# Shaping a nanobody interface against a barstar domain protein

The target was a barstar (barnase inhibitor) domain-containing protein from Micromonospora.

Target sequence: MVDEHAGRVPDWLIVCHDGDLDVSGAVVLAGATTRTRAGFFAALASVLALPAYLGETWDALSDVLRDRLDAGPLTVLITDAGQLLVDEPSDQHGLLLAVLGDLATSAPHPLRVVLNETAPS

Starting nanobody, numbered sequentially along its chain: EVQLVESGGGLVQPGRSLTLSCAASGFPDPDGLMGWYRQAPGKQRELVAAIGSTEAIYADSVKGRFTISRDNAKNSIYLQMNSLRPEDTALYYCARYDFEGGIDTIVWGQGTQVTVSS

Folding the sequences together gives this model.
Amino acid sequence: MVDEHAGRVPDWLIVCHDGDLDVSGAVVLAGATTRTRAGFFAALASVLALPAYLGETWDALSDVLRDRLDAGPLTVLITDAGQLLVDEPSDQHGLLLAVLGDLATSAPHPLRVVLNETAPS
Amino acid sequence: EVQLVESGGGLVQPGRSLTLSCAASGFPDPDGLMGWYRQAPGKQRELVAAIGSTEAIYADSVKGRFTISRDNAKNSIYLQMNSLRPEDTALYYCARYDFEGGIDTIVWGQGTQVTVSS
């Protein structure tokens, strides 16, 4: 039996369809840069000034983001989020969300992630 | 029909090991993301480990102690849990992810209880 209410929209994740969304204090990733895993890592490293040792694994991303969350809260807005990892195998999107969910529930400062899936025209 | 069947839970003493197993059937994508979550009474269900086609991730609280693995020929995943602690006591769920444009579909197993107690 699927427990849709328990896992449907966790507190750390906001999914929107608002083309003009502005989230105060958020770091912003343009969805077009995040279509591949390499693009996502490069975009995130750029906006967060992440160190060169970020490795190219989801586990390494988890470690670096946890270190960032030791310093304070983090809100990430991904614009045009329908583009997120769409050129990767389906497990990569799931791995990203699993990493972010773990951080949101275990890190000392809050993580919020806003996925703005561009409104249809 | 889709199905996840967990096994291997039990009562163990602190410092001991257990292996959990989850057999999947009926899923159209054999390489889809699978994982283990756990839920202690009064707490939210939380990630333990997840494994895709080439990569695994772990919750920080279990890194170095737990290992997730996958046998695609058997459509199964496993969780090797070493150096168990009382804080690992929980109902452990096998999960299979479907992220088609959102997070509204995760298939869960029935859960297997792990109790770590002296």

All structures and effects on binding described here came from computational prediction, and none was measured in a laboratory.

## The CDR3 loop and the CDR2 face

The first mutant, G101H, replaced a CDR3 glycine that only grazed target E117. Predicted binding was essentially unchanged, and the starting design was retained. The histidine found no lasting partner, which suggested that it added little to the interface.

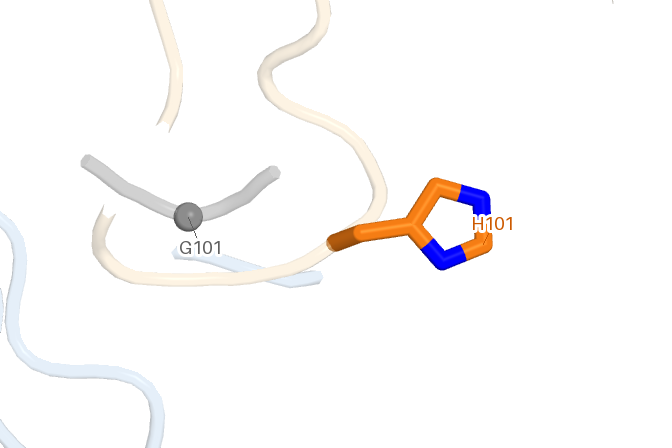
G101H, with the old binder laid onto the new pose, the old residue in gray and the new in orange; target residues, blue in close-ups, are too distant to appear here. Dashes in these pictures mark polar contacts in a single prediction; the discussion ignores those that don't recur across predictions.

In CDR2, I57M altered an isoleucine that rested against target L95, A98 and V99. This mutant came out far behind in the prediction and was dropped. No reliable pose emerged, but flexible methionine may have fitted this hydrophobic helix surface less well than branched isoleucine.

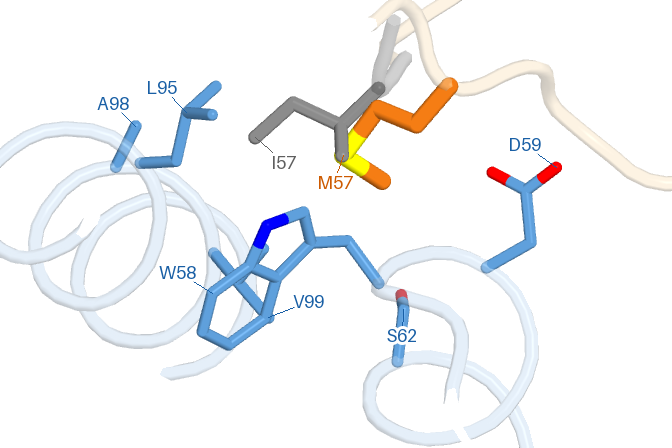
I57M with target W58, D59, L95, A98 and V99.

G52Y put a tyrosine in place of a CDR2 glycine lying just within reach of target D91. It was predicted to bind much more weakly and was set aside. The complex could not be modelled with confidence; possibly the loop had no room for a side chain here.

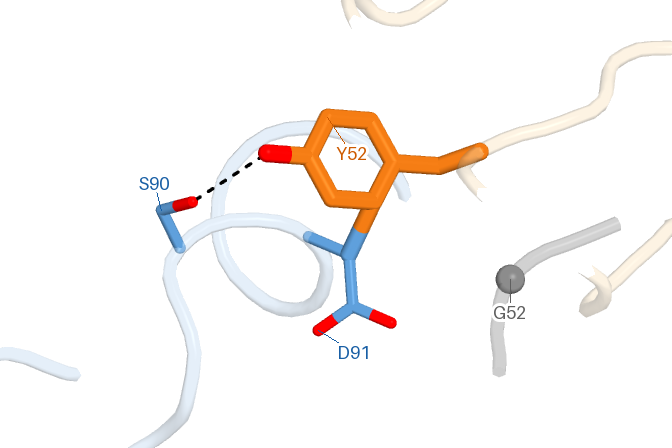
G52Y with target S90 and D91.

## CDR3 beside the target strands, and the edge of CDR2

G102L changed a CDR3 glycine that had no persistent contact with the target. The mutant came out ahead in the prediction and became the best design so far. The leucine lay against target A81, L115 and E117, and its backbone hydrogen-bonded to target H93. Binder D104 also gained hydrogen bonds to target H93 and the G94 backbone, plus contact with target L97. The leucine probably covered an unused, partly hydrophobic patch and helped settle the loop.

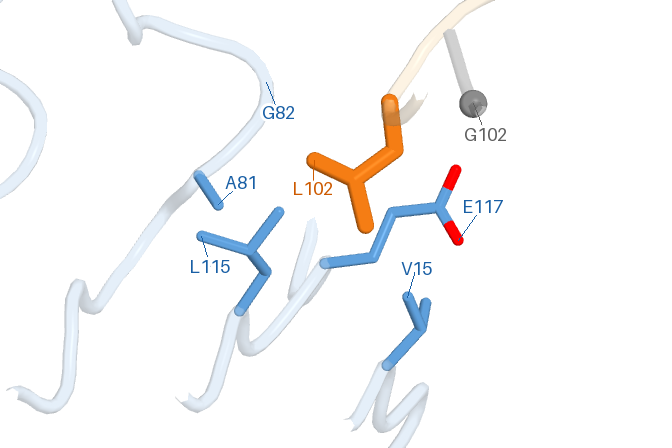
G102L with target V15, A81, G82, L115 and E117.

Further along CDR3, T105S removed a methyl group from a threonine with no regular target partner. The change was expected to reduce affinity and was not kept. Serine likewise made no lasting contact, but the hydrogen bond from binder D104 to target H93 disappeared, hinting at an indirect effect on loop shape.

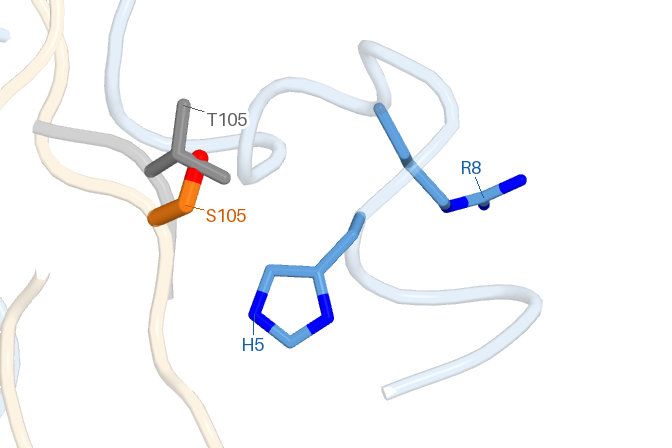
T105S with target H5 and R8.

A56L enlarged a CDR2 alanine that brushed target D59. Predicted affinity fell steeply, so alanine stayed. Without a dependable pose, contacts could not explain the loss, although the extra bulk may have disturbed CDR2.

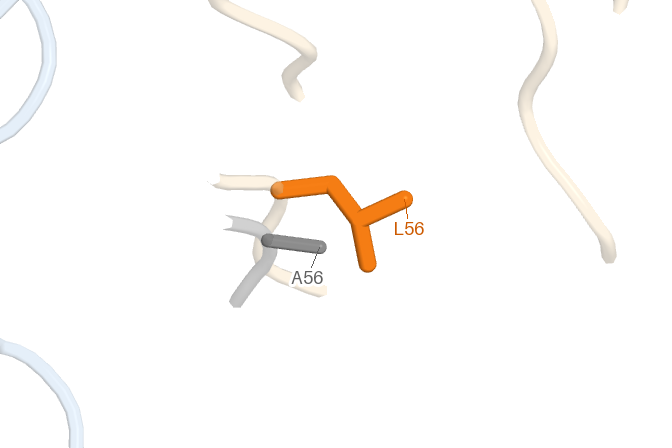
A56L, with no target residue near enough to be drawn.

D104F replaced the CDR3 aspartate that touched target L97 and hydrogen-bonded to target H93 and the G94 backbone. It came out level in the prediction and was not adopted. The pose shifted, with the phenylalanine against target P10, L13 and L97, while binder L102 lost its backbone bond to target H93. New hydrophobic contact apparently balanced the lost polar interactions.

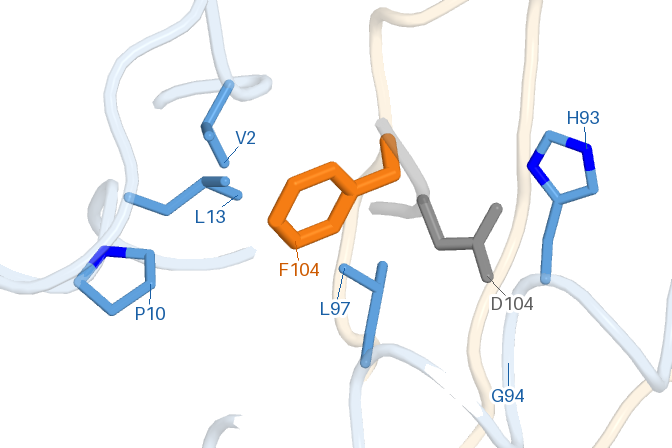
D104F with target P10, L13, H93, G94 and L97.

## Around the target helix bearing H93 and G94

Y97F+F99Y exchanged two aromatic residues in CDR3, where Y97 had leaned on target G94 and F99 on target S90 and H93. The pair was predicted to bind more tightly, and both changes joined G102L in the best design so far. Binder Y99 kept the same partners, while F97 only skimmed target G94 and A98. Removing a hydroxyl beside a nonpolar surface may have helped, but the contacts gave no clear explanation, and this mutant could not separate the two changes.

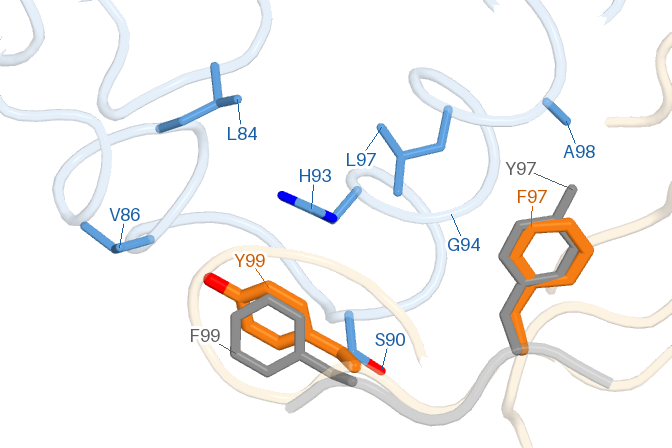
Y97F+F99Y with target S90, H93, G94, L97 and A98.

G52D revisited the CDR2 glycine at the fringe of target D91. This mutant fell far behind in the prediction and was discarded. It gave no trustworthy pose. Repulsion between the aspartates was possible, but uncharged tyrosine had also fared badly, so a need for glycine's small size or backbone freedom was the simpler inference.

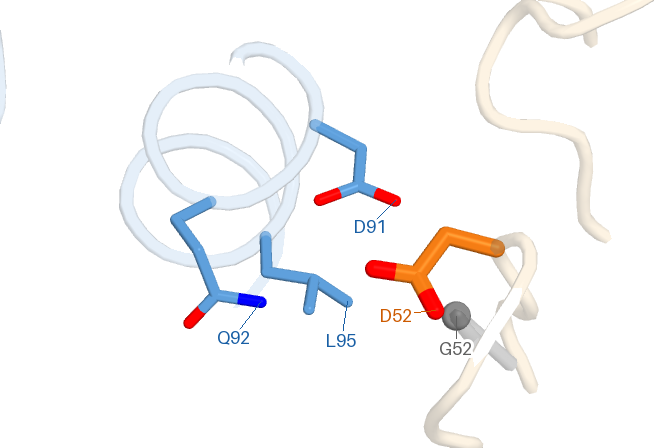
G52D with target D91, Q92 and L95.

L102S substituted a small polar residue for the binder leucine that covered target A81, L115 and E117. Weaker binding was predicted, and leucine was retained. Serine preserved the backbone bond to target H93 and hydrogen-bonded to target E117, yet gave up the contacts with A81 and L115. Taken with the original glycine, this suggested that hydrophobic bulk mattered more here than an added hydrogen bond.

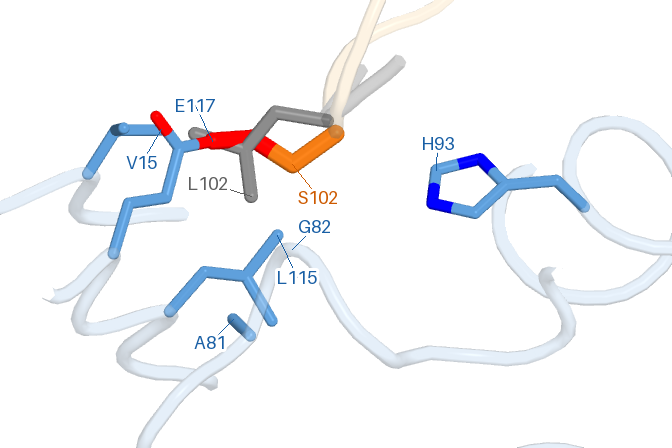
L102S with target A81, H93, L115 and E117.

In CDR1, L33A trimmed a leucine that sat against target D91, G94 and L95. The change was expected to enhance affinity and was carried into the best design so far. Alanine reached the same residues, while binder L47 gained contact with target A98, and binder F97 with target L97 and A98. The smaller side chain may have let the helix seat better, even though binder I57 lost target L95 and the CDR3 hydrogen bonds to target H93 disappeared.

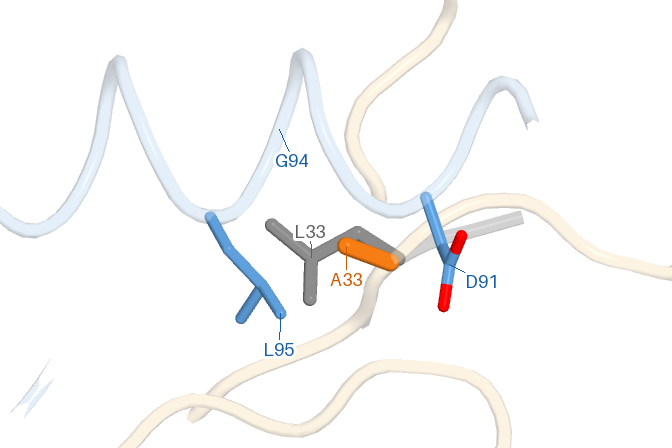
L33A with target D91, G94 and L95.

F97L+I106L altered two CDR3 residues: F97 had touched target G94, L97 and A98, and I106 had touched target L97. The mutant came out behind in the prediction and was dropped. Both leucines still met target L97, but binder position 97 no longer reached target A98, and binder L102 and I103 lost target L115 and L13, respectively. Either the missing ring or the altered branching could have rearranged the loop.

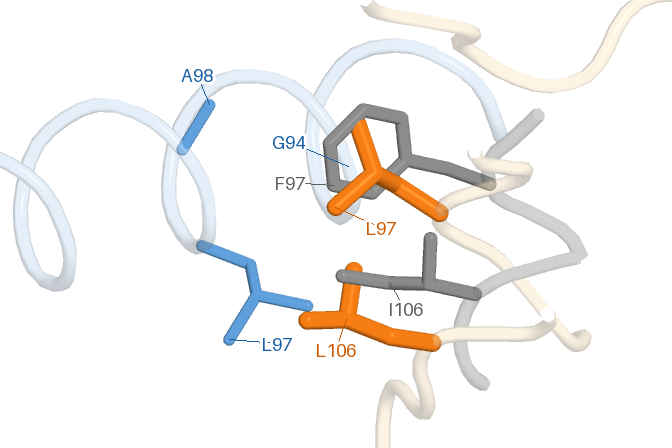
F97L+I106L with target G94, L97 and A98.

D29P replaced the CDR1 aspartate that hydrogen-bonded to target S90. Expected affinity stayed about the same, and the aspartate was kept. Proline made no stable target contact, while binder L102 and D104 regained their hydrogen bonds to target H93. The bond to target S90 therefore seemed dispensable, or readily offset.

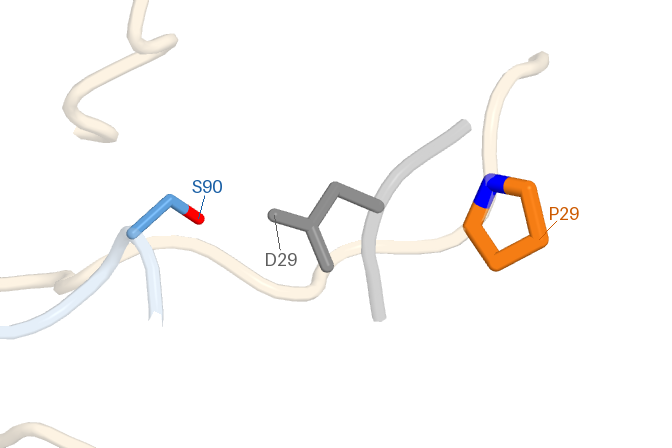
D29P with target S90.

Y99F restored the original residue at a CDR3 position where tyrosine rested on target H93. The prediction showed no clear difference, so tyrosine remained. Phenylalanine contacted target S90 and H93, implying that the hydroxyl mattered little. This pointed toward Y97F as the source of the earlier paired gain, though only tentatively, because L33A had since been added.

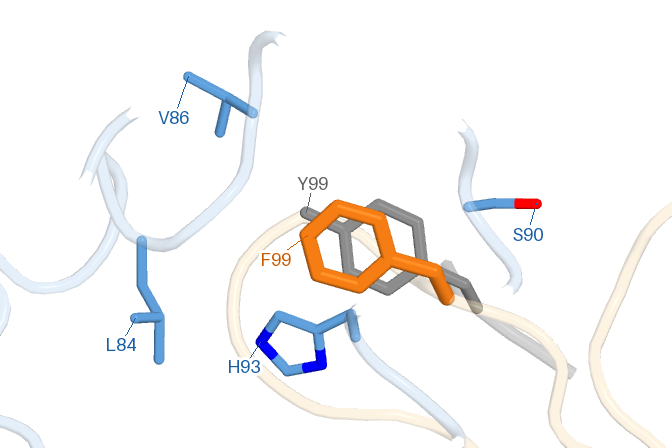
Y99F with target L84, V86, S90 and H93.

## CDR2 and the hydrophobic side of CDR3

I57M+F97E changed binder I57, by then against target W58, D59, A98 and V99, together with binder F97, against target G94, L97 and A98. Much weaker binding was predicted, and neither change was kept. Methionine held only target A98 and V99, glutamate made just glancing contacts, and the salt bridge from binder K63 to target D63 was lost. A charge probably suited this nonpolar surface poorly, but I57M alone had already been very unfavorable, so the glutamate's share was unknown.

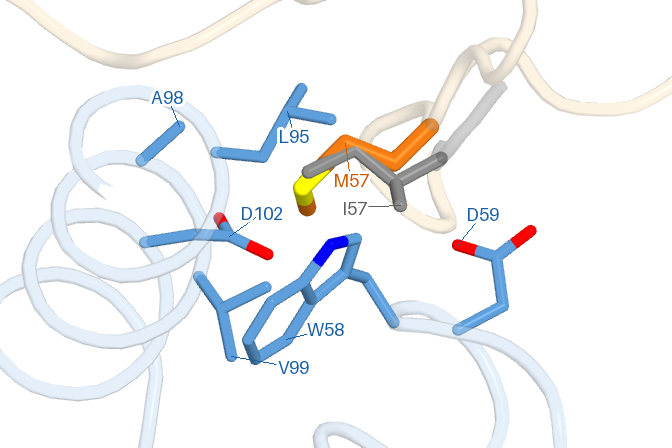
The I57M change of I57M+F97E, with target W58, D59, A98 and V99.

G52L+E55K combined two CDR2 changes. The glycine had lightly touched target D91 and L95; the glutamate had formed a salt bridge with target R37, lain against target T57 and W58, and hydrogen-bonded to the W58 backbone. The pair was expected to reduce affinity greatly and was rejected. No convincing pose was obtained. Lysine might have been repelled by target R37, but the earlier mutants at position 52 suggested that losing glycine could have been enough.

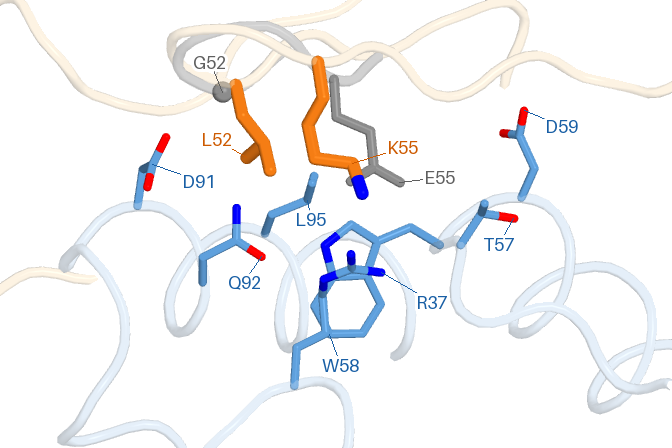
G52L+E55K with target R37, T57, W58, D91 and L95.

A50M lengthened a CDR2 alanine in marginal contact with target L95 and A98. In the prediction it roughly tied with the best design so far, which stayed as it was. Methionine made fuller contact with both residues, but binder A33, L47 and F97 each lost a contact with the same helix. Gains and losses appeared to cancel.

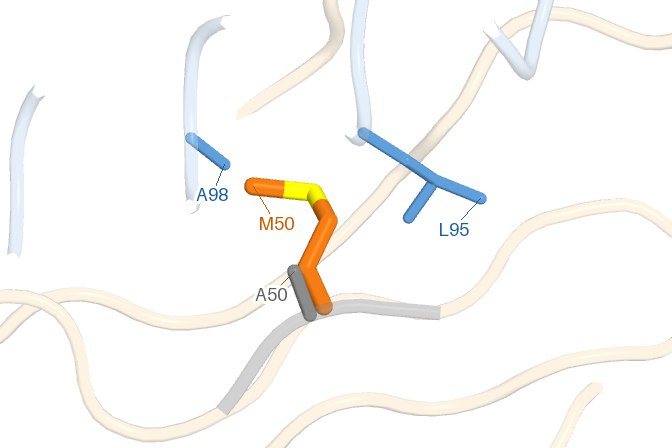
A50M with target L95 and A98.

I103E introduced a charge where a CDR3 isoleucine lay on the target strand residues L13 and V15. The mutant was predicted to bind far more weakly and was not kept. Glutamate left that patch and only grazed target H17, while binder D104 lost its bond to the target G94 backbone and binder I106 lost target L97. The isoleucine had probably served as a hydrophobic anchor for the loop.

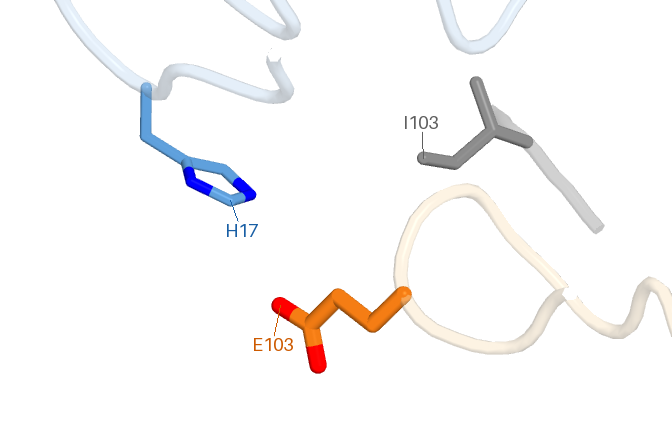
I103E with target H17, the old binder laid onto the new pose.

## The interface as a whole

The best design overall carried L33A+Y97F+F99Y+G102L. It came out far ahead of the starting nanobody in the prediction, and its interface was modelled with confidence.

Final sequence: EVQLVESGGGLVQPGRSLTLSCAASGFPDPDGAMGWYRQAPGKQRELVAAIGSTEAIYADSVKGRFTISRDNAKNSIYLQMNSLRPEDTALYYCARFDYEGLIDTIVWGQGTQVTVSS

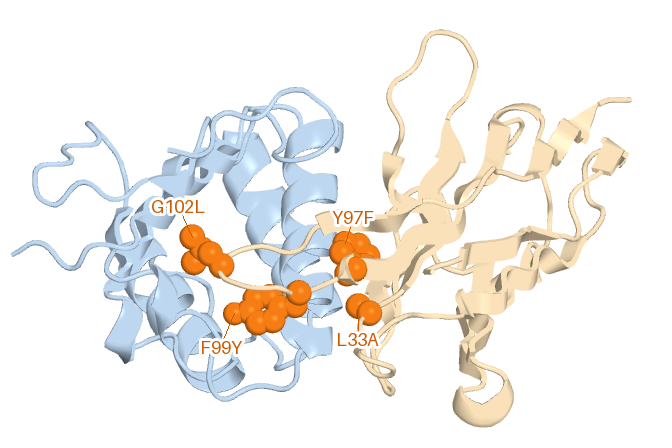
The final complex, with the target in pale blue, the binder in pale orange and the side chains that differ from the start as orange spheres.

The predictions favored a binder that covered the target helix from S90 to D102 and extended CDR3 onto the neighboring strands. On the helix, they preferred a small alanine at binder position 33, a branched isoleucine at 57 and probably a phenylalanine at 97, while either phenylalanine or tyrosine served at 99. On the strands, they favored aliphatic side chains at binder positions 102 and 103, covering target L13, V15 and L115.

Polar contacts surrounded this core. Binder E55, D60 and K63 paired with target R37, R66 and D63, respectively, and binder S53 hydrogen-bonded to target D91, although none of these was tested alone. Binder positions 29, 50, 101 and 104 tolerated the replacements tried, without a predicted gain.

The predictions argued against replacing binder G52, placing leucine at 56 or methionine at 57, trimming T105 to serine, or putting a small polar residue at 102 or an acidic one at 103. Overall, they favored nonpolar side chains sized to their sites, with CDR2 kept compact.